# Side-chain requirements of a minibinder for an IS200-like transposase domain

The target is a transposase IS200-like domain-containing protein from Planctomycetota. Its binding site spans a group of β-strands and the helices and loops around them. The binder has 63 residues and presents two helices joined by a long loop.

Target sequence: MNVEPLGYFITFTVYGTFLQGDARWWRSRENGVQPPQPLVQQWHRDRLNHKVILLDQLQRDAVEAEAERLAVFRHWKLWCVSARSNHVHVVLSANASSGRRIRDQIKANCTRVLRQRWPVFVDRPVWTVGGDWKCISEEDELEQVIVYVREAQDRKGRDCW

Starting binder: QSEFLEFLEDEADLYKAALYIRSSSGSYSDDDDDEDAAAVAAQFAAFRRFAEKQGLLEELGLA

Co-folded model of the target and the binder:
Amino acid sequence: MNVEPLGYFITFTVYGTFLQGDARWWRSRENGVQPPQPLVQQWHRDRLNHKVILLDQLQRDAVEAEAERLAVFRHWKLWCVSARSNHVHVVLSANASSGRRIRDQIKANCTRVLRQRWPVFVDRPVWTVGGDWKCISEEDELEQVIVYVREAQDRKGRDCW
Amino acid sequence: QSEFLEFLEDEADLYKAALYIRSSSGSYSDDDDDEDAAAVAAQFAAFRRFAEKQGLLEELGLA
């Protein structure tokens, strides 16, 4: 398809979470009755070089604020950003940049902010290496993605896309 | 317990987004080949089976 992107849908994950996770972990938990909260952290630690640090609400707010600040600085149109306990969604339009470069700039600047405020992030990874970026070339698709990201923030539970 | 449920809700959201991204031609991410799509689907299937055994499919939007 020879289409200029109208925007980008970017997703990156907290170090040691799903997209770098192991399906064997979920299969093991499938046979368990109920995993306690501490076992999630212990399970991740046993399989990784660093323990998993999920984002609390203040940290999520800081990530969203930094994405907003960076978009202003770079002259990107930020449609929405949603930071969750284990991942971040960003929807934006930008000229003259690739989705990969935009994702990497957002990740790097959010890492800096998190490390400045919470020493627990210093000298260890914050994010999984890489992440997703999808070019959006249709206005209907861009609107659908924006609605999905915004509505997930406004609801108590999760809806299907 | 609520912290763990929040984590599972966020995992479900991530799987939905990851599958959406991979539902079109996968030329737009670092991990966008056929093996990557199969790996995501396998992880999601395992997650869904875990959630089913916990009785959480409806709450997680996976029913």
């Amino acid at each position: 398809m020879n289409v200029e992107p109208l925007g980008y849908f970017i997703t990156f994950t907290v170090y040691g979470t799903f997209l770098q996770g192991d399906a064997r972990w979920w299969r093991s938990r499938e046979n368990g009755v109920q995993p306690p909260q501490p076992l999630v952290q212990q399970w991740h630690r046993d399989r990784l070089n660093h323990k998993v640090i999920l984002l609390d609400q203040l940290q999520r707010d800081a990530v969203e604020a930094e994405a907003e600040r960076l978009a202003v600085f770079r002259h990107w149109k930020l449609w929405c950003v949603s930071a969750r306990s284990n991942h971040v969604h960003v929807v934006l339009s930008a000229n003259a940049s690739s989705g990969r470069r935009i994702r990497d700039q957002i990740k790097a600047n959010c890492t800096r902010v998190l490390r400045q405020r919470w020493p627990v992030f210093v000298d260890r990874p914050v994010w999984t290496v890489g992440g997703d970026w999808k070019c959006i070339s249709e206005e209907d698709e861009l609107e659908q993605v924006i609605v999905y990201v915004r509505e997930a923030q406004d609801r108590k539970g999760r809806d299907c896309w | 317990q609520s912290e763990f449920l929040e984590f599972l809700e966020d995992e479900a959201d991530l799987y939905k987004a990851a599958l959406y991204i991979r539902s079109s031609s996968g030329s737009y991410s670092d991990d966008d080949d056929d093996e990557d799509a199969a790996a995501v689907a396998a992880q999601f299937a395992a997650f869904r089976r875990f959630a089913e055994k916990q009785g959480l499919l409806e709450e997680l939007g996976l029913a």

All structures and changes in binding described here come from computation, not measurement. Each candidate carries one or more replacements in the binder and is compared with the reference, the best design up to that point.

(1) According to the prediction, the E11Q variant binds better than the starting design, and it becomes the reference. In the first helix, binder Gln11 keeps the glutamate's hydrogen bond to target Asn86, gives up contact with target Trp26 and adds a hydrogen bond to the backbone of target Thr17. An amide can donate hydrogen bonds where a carboxylate cannot, which probably explains the gain.

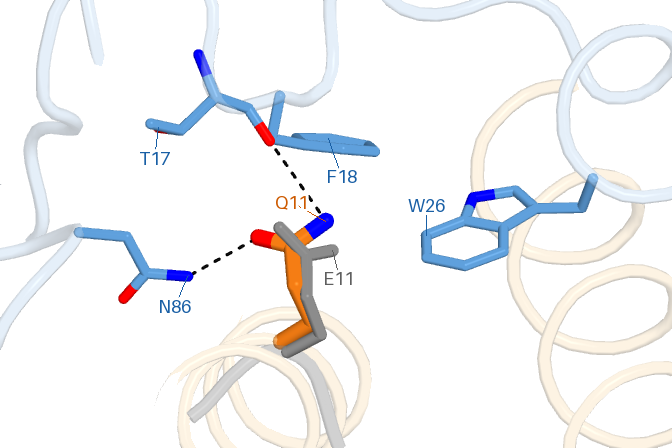
E11Q near target Thr17, Trp26 and Asn86, with the old side chain gray, the new one orange and target residues blue. Each close-up shows one of several predicted models, with close polar atoms joined by dashes; a bond that most other predictions lack is treated as absent in the text.

(2) With F4Y in place, the target is predicted to be engaged about as well as by the reference, which stands. Early in the first helix, binder Phe4 rests against target Gln37 and Trp43, whereas tyrosine finds no lasting partner. Those contacts appear dispensable.

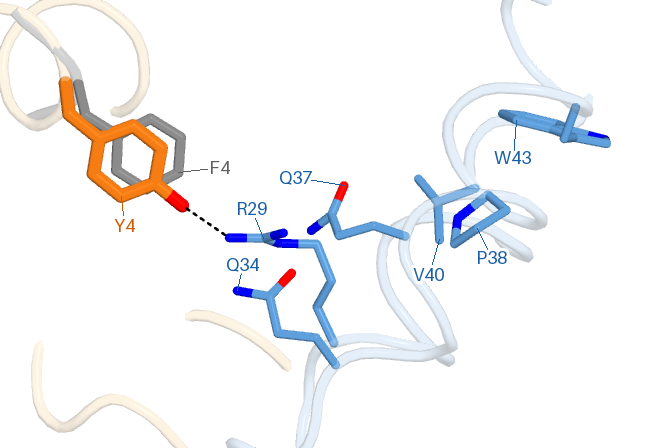
F4Y near target Gln37 and Trp43.

(3) Following E9R, the binder is expected to bind about as tightly as the reference, and the replacement is set aside. Binder Glu9, in the first helix, only grazes target Arg84, and arginine makes no persistent contact, so the charge reversal seems to have little to disturb.

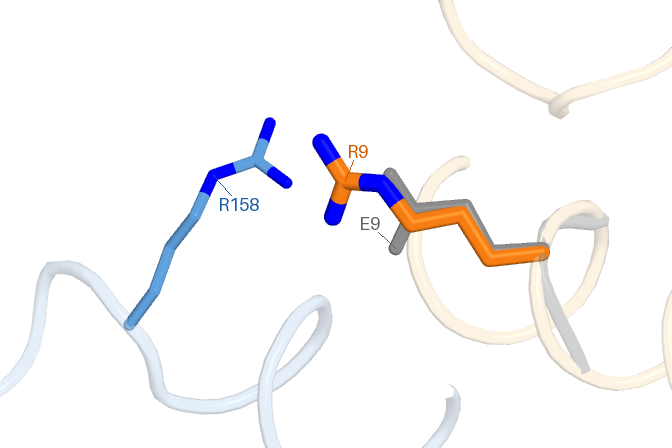
E9R near target Arg158.

(4) The computed effect of Y15F on engagement is negligible, leaving the reference unchanged. Phenylalanine at this first-helix position still lies against target Phe18 but cannot hydrogen-bond to target Trp26. The ring apparently matters more than the hydroxyl.

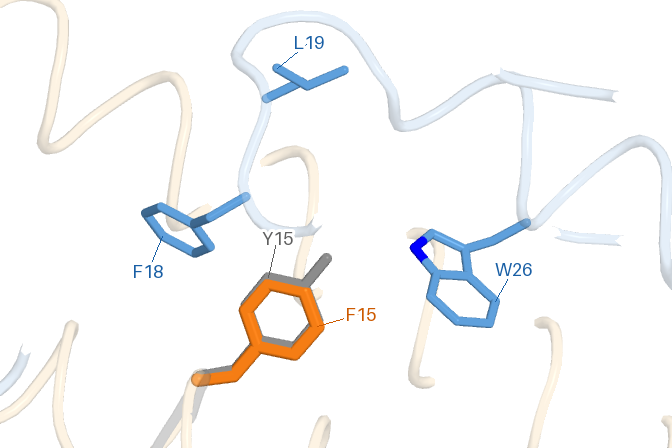
Y15F near target Phe18 and Trp26.

(5) The predicted outcome of Q11H/R22Y is a large loss, and the pair is discarded. In the reference, binder Gln11 hydrogen-bonds to target Thr17 and Asn86, while binder Arg22, late in the first helix, forms a salt bridge with target Asp132. Tyrosine lacks that charge and histidine has a different geometry, but the candidate cannot be placed reliably, so neither can be singled out.

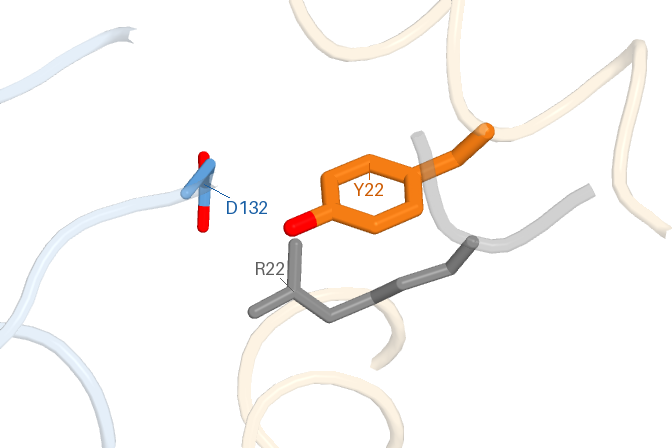
R22Y near target Asp132.

(6) The S24T variant is predicted to bind no differently from the reference and is not kept. In the binder's loop, threonine gains a hydrogen bond to target Lys134 that serine lacks here. Such a bond may merely replace one made with water.

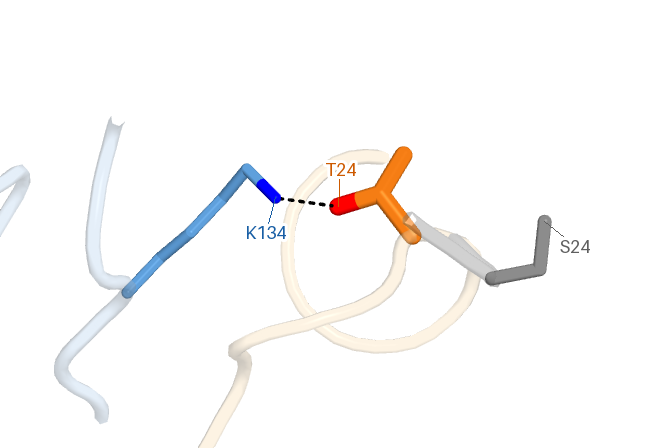
S24T near target Lys134.

(7) With D10Y/D13E in place, modelled engagement is far worse, and the reference stands. Both aspartates, in the binder's first helix, form salt bridges with target Arg84. Binder Asp10 also hydrogen-bonds to target Ser85, and binder Asp13 to target His87, His89 and Tyr148. No dependable complex emerges, suggesting that this polar network resists a bulky ring, a longer acid, or both.

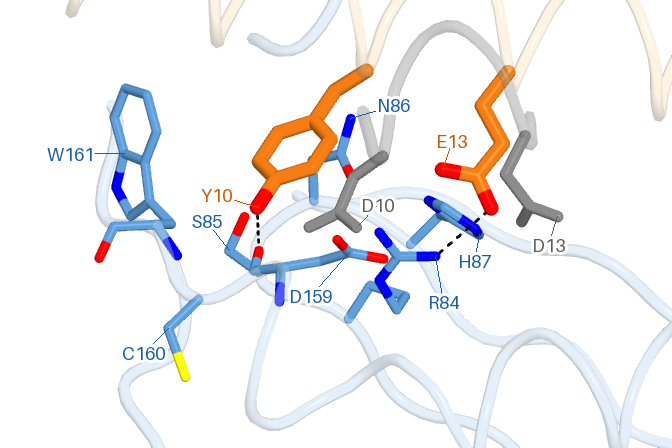
D10Y/D13E near target Arg84, Ser85 and His87.

(8) Following F7Q/L14I/I21L, all in the first helix, the binder is expected to bind less tightly, and the set is dropped. Binder Phe7 contacts target Thr17, Val40, His44, Leu54 and Asn86, of which glutamine retains only Leu54. The other two replacements preserve their partners. Losing the ring is a plausible cause, although it is not isolated and the binder also shifts position.

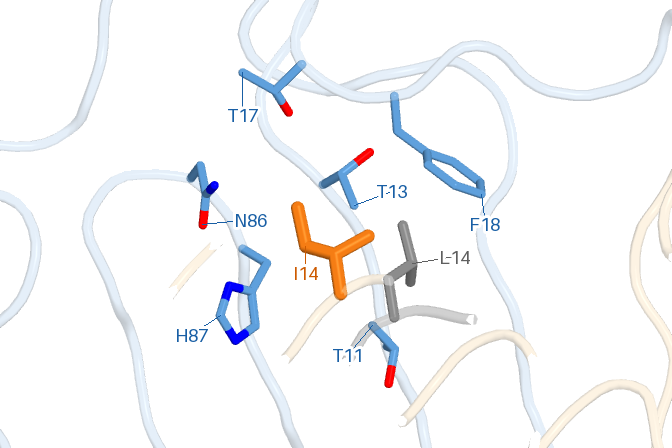
L14I near target Thr13, Phe18, Asn86 and His87.

(9) The computed effect of F4Y/E9R/S27P is improved engagement, and all three are carried forward. Binder Tyr4 and Arg9 again lack stable partners. In the loop, where binder Ser27 only brushes target Lys134, proline lies against target Cys135 and forms a backbone hydrogen bond with it. Since the other replacements are individually neutral, proline is the likeliest contributor, perhaps by stiffening the loop beside the target strand.

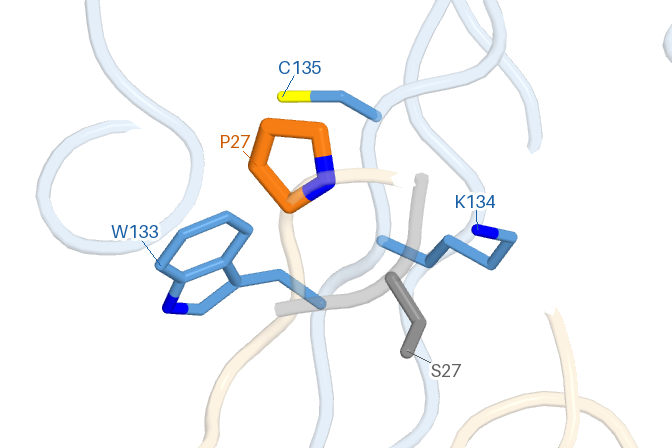
S27P near target Trp133, Lys134 and Cys135.

(10) The predicted outcome of K53W is a large loss, so lysine stays. In the second helix, binder Lys53 lies against target Glu30, whereas tryptophan holds no contact. A flexible cation presumably suits this acidic neighbor better, though the contacts hardly account for the size of the loss.

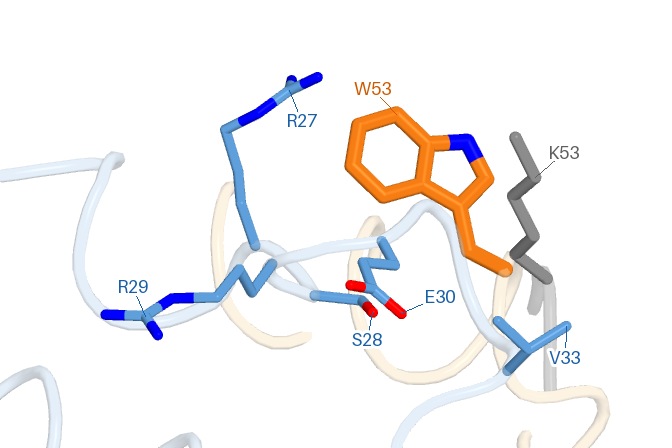
K53W near target Arg29 and Glu30.

(11) According to the prediction, the Y15L/F50L variant binds worse than the reference, which is retained. Binder Leu15 loses the tyrosine's contacts with target Phe18 and Trp26, while binder Leu50, in the second helix, still reaches target Trp26. Given the tolerance of Y15F, position 15 may need a ring, but F50L could also contribute.

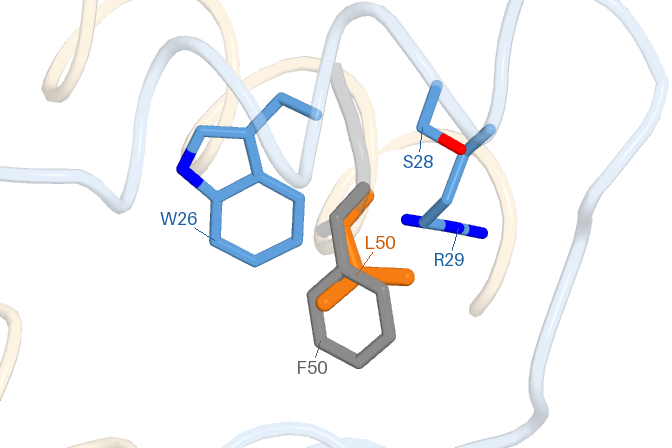
F50L near target Trp26 and Arg29.

(12) With L14A in place, the target is predicted to be engaged far worse, and leucine stays. In the middle of the first helix, binder Leu14 fits among target Thr13, Phe18 and His87, but alanine reaches only His87. The smaller side chain probably leaves a cavity at the center of the interface.

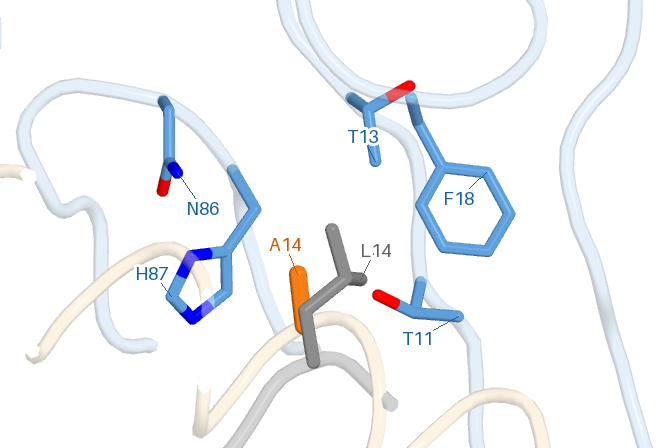
L14A near target Thr13, Phe18 and His87.

(13) Following E35P, the binder is expected to bind more tightly and becomes the reference. At this loop position, proline keeps the glutamate's contact with target Gln20 and adds one with target Phe18. Its nonpolar ring plausibly suits that aromatic surface better than a carboxylate does, and may also restrain the loop.

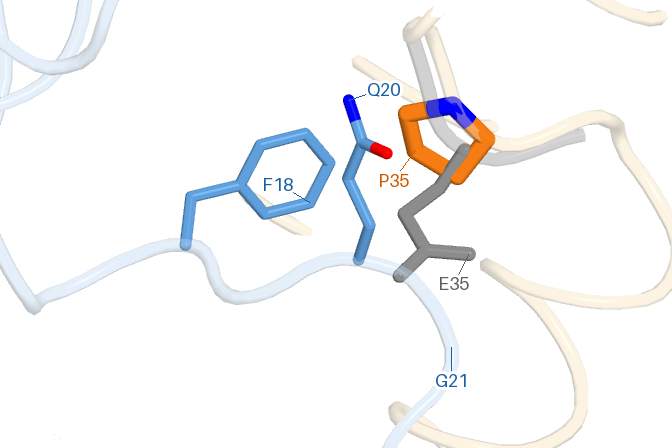
E35P near target Phe18 and Gln20.

(14) The computed effect of E3A/A17S is an improvement, and both first-helix replacements are adopted. Binder position 3 has no stable partner before or after. Binder Ala17 touches target Phe9, whereas serine lies against target Tyr148, and nearby binder Asp13 regains a salt bridge with target Arg84. A better-seated polar network may be responsible, but neither replacement is tested alone.

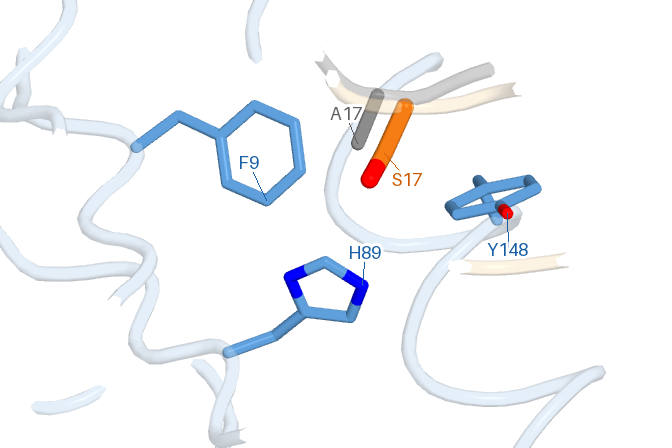
A17S near target Phe9, His89 and Tyr148.

(15) The predicted outcome of Q1D/S24T/R49E is a loss, and none is retained. The binder's first residue stays free of the target. Binder Thr24 keeps the side-chain hydrogen bond to target Lys134 but loses the backbone one. In the second helix, R49E removes a salt bridge with target Glu30 and introduces a like charge. With S24T neutral earlier, this reversal is the most plausible cause, though unproven.

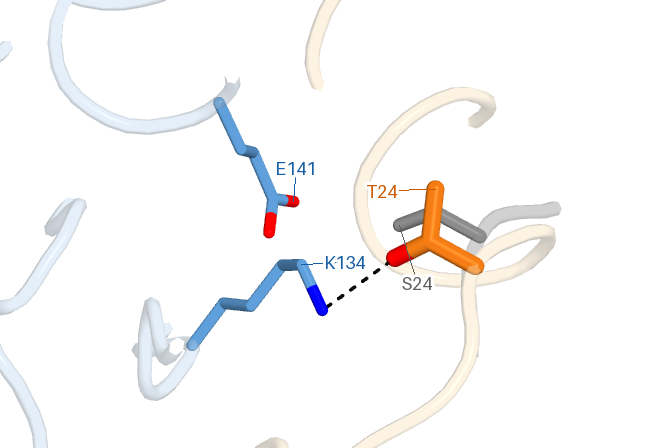
S24T near target Lys134 and Glu141.

(16) The Q1D/D32P/A37L variant is predicted to bind much like the reference and is not adopted. These positions lie at the binder's N-terminus, in its loop and in its second helix, respectively. None holds a contact with the target before or after, consistent with the neutral result.

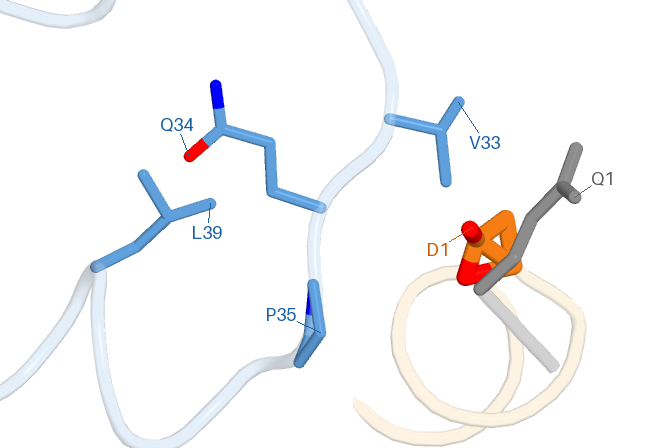
Q1D near target Val33, Gln34, Pro35 and Leu39.

(17) With L14G/Y20D in place, modelled engagement is far worse, and the reference stands. Glycine removes the binder side chain that fits among target Thr13, Phe18 and His87. Farther along the first helix, binder Tyr20 contacts target Val145 and hydrogen-bonds to target Glu141, which might repel an aspartate. The complex cannot be modelled with confidence. Judging from L14A, the glycine could suffice, leaving the cost of Y20D unknown.

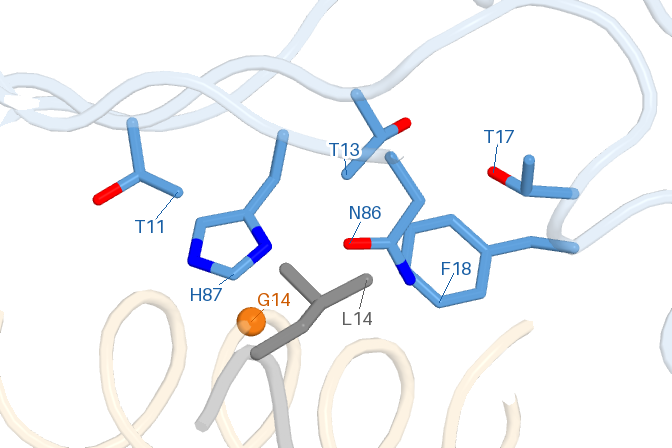
L14G near target Thr13, Phe18 and His87.

(18) Following L8S, the binder is expected to bind less tightly, so leucine is kept. In the first helix, binder Leu8 rests against target Trp26, while serine only skims target Leu39. The binder shifts, and its loop loses hydrogen bonds to target Lys134. A nonpolar contact with the indole seems to help hold the binder in position.

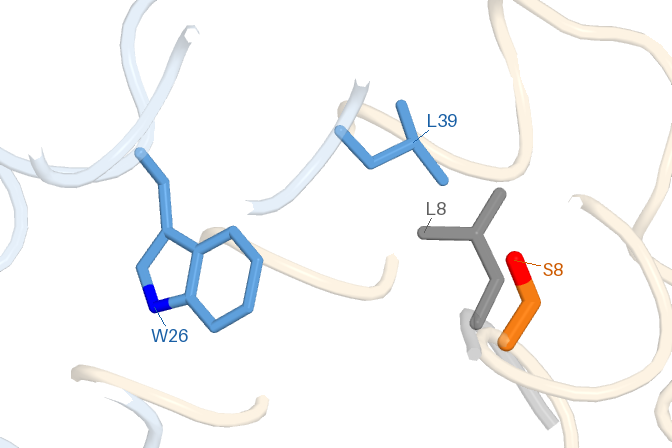
L8S near target Trp26 and Leu39.

(19) The computed effect of R22L/A46N is a large reduction in engagement, and the pair is rejected. Leucine forfeits the salt bridge from binder Arg22 to target Asp132. In the second helix, asparagine loses the contact of binder Ala46 with target Ala23, perhaps because it is too large. The binder also moves, and the two effects cannot be separated.

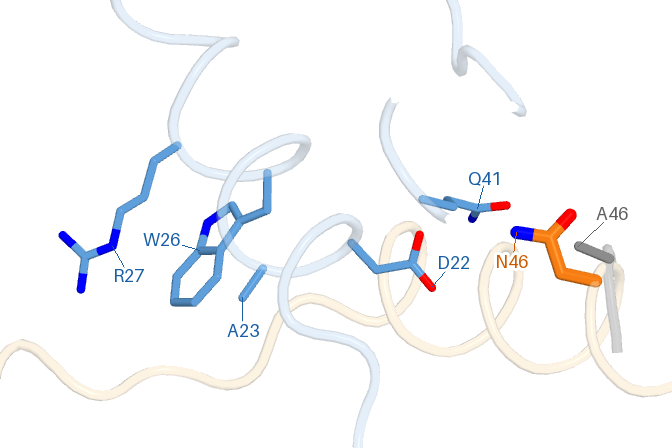
A46N near target Asp22, Ala23 and Trp26.

The best design overall is candidate 14, which carries E3A/F4Y/E9R/E11Q/A17S/S27P/E35P. It is predicted to bind far better than the starting design, and its interface is modelled with confidence.

Final binder: QSAYLEFLRDQADLYKSALYIRSSSGPYSDDDDDPDAAAVAAQFAAFRRFAEKQGLLEELGLA

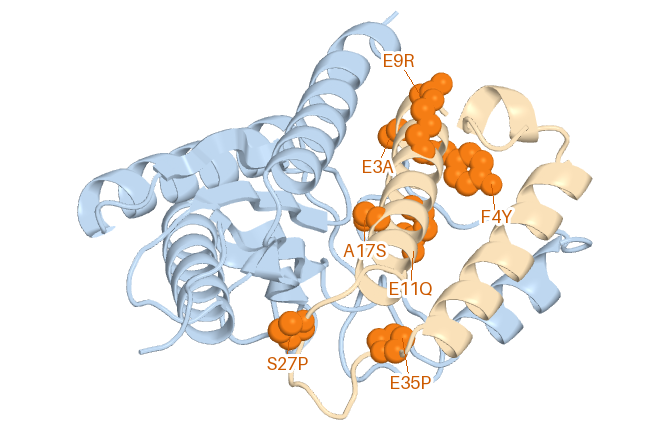
The final complex, with the target pale blue, the binder pale orange and side chains that differ from the start as orange spheres.

The predictions favor a first helix that covers the target's aromatic surface, with a substantial aliphatic side chain at binder position 14 against target Phe18 and His87, and another at position 8 against target Trp26. Aromatic rings at binder positions 7 and 15 also appear useful, on less direct evidence. Beside these, glutamine is preferred to glutamate at binder position 11, and the aspartates at 10 and 13 are best retained for the network around target Arg84.

Farther out, the predictions favor positive charges at binder position 22, facing target Asp132, and at 49 and 53, facing target Glu30, although only position 53 is tested alone. Proline suits the binder's loop at position 35 and probably at 27, while positions with few contacts, such as 4, 9, 32 and 37, appear tolerant. The changes to avoid are shrinking the leucines at binder positions 8 and 14, removing charges that complement the target, and, more tentatively, enlarging the side chains at binder positions 10, 13 and 46.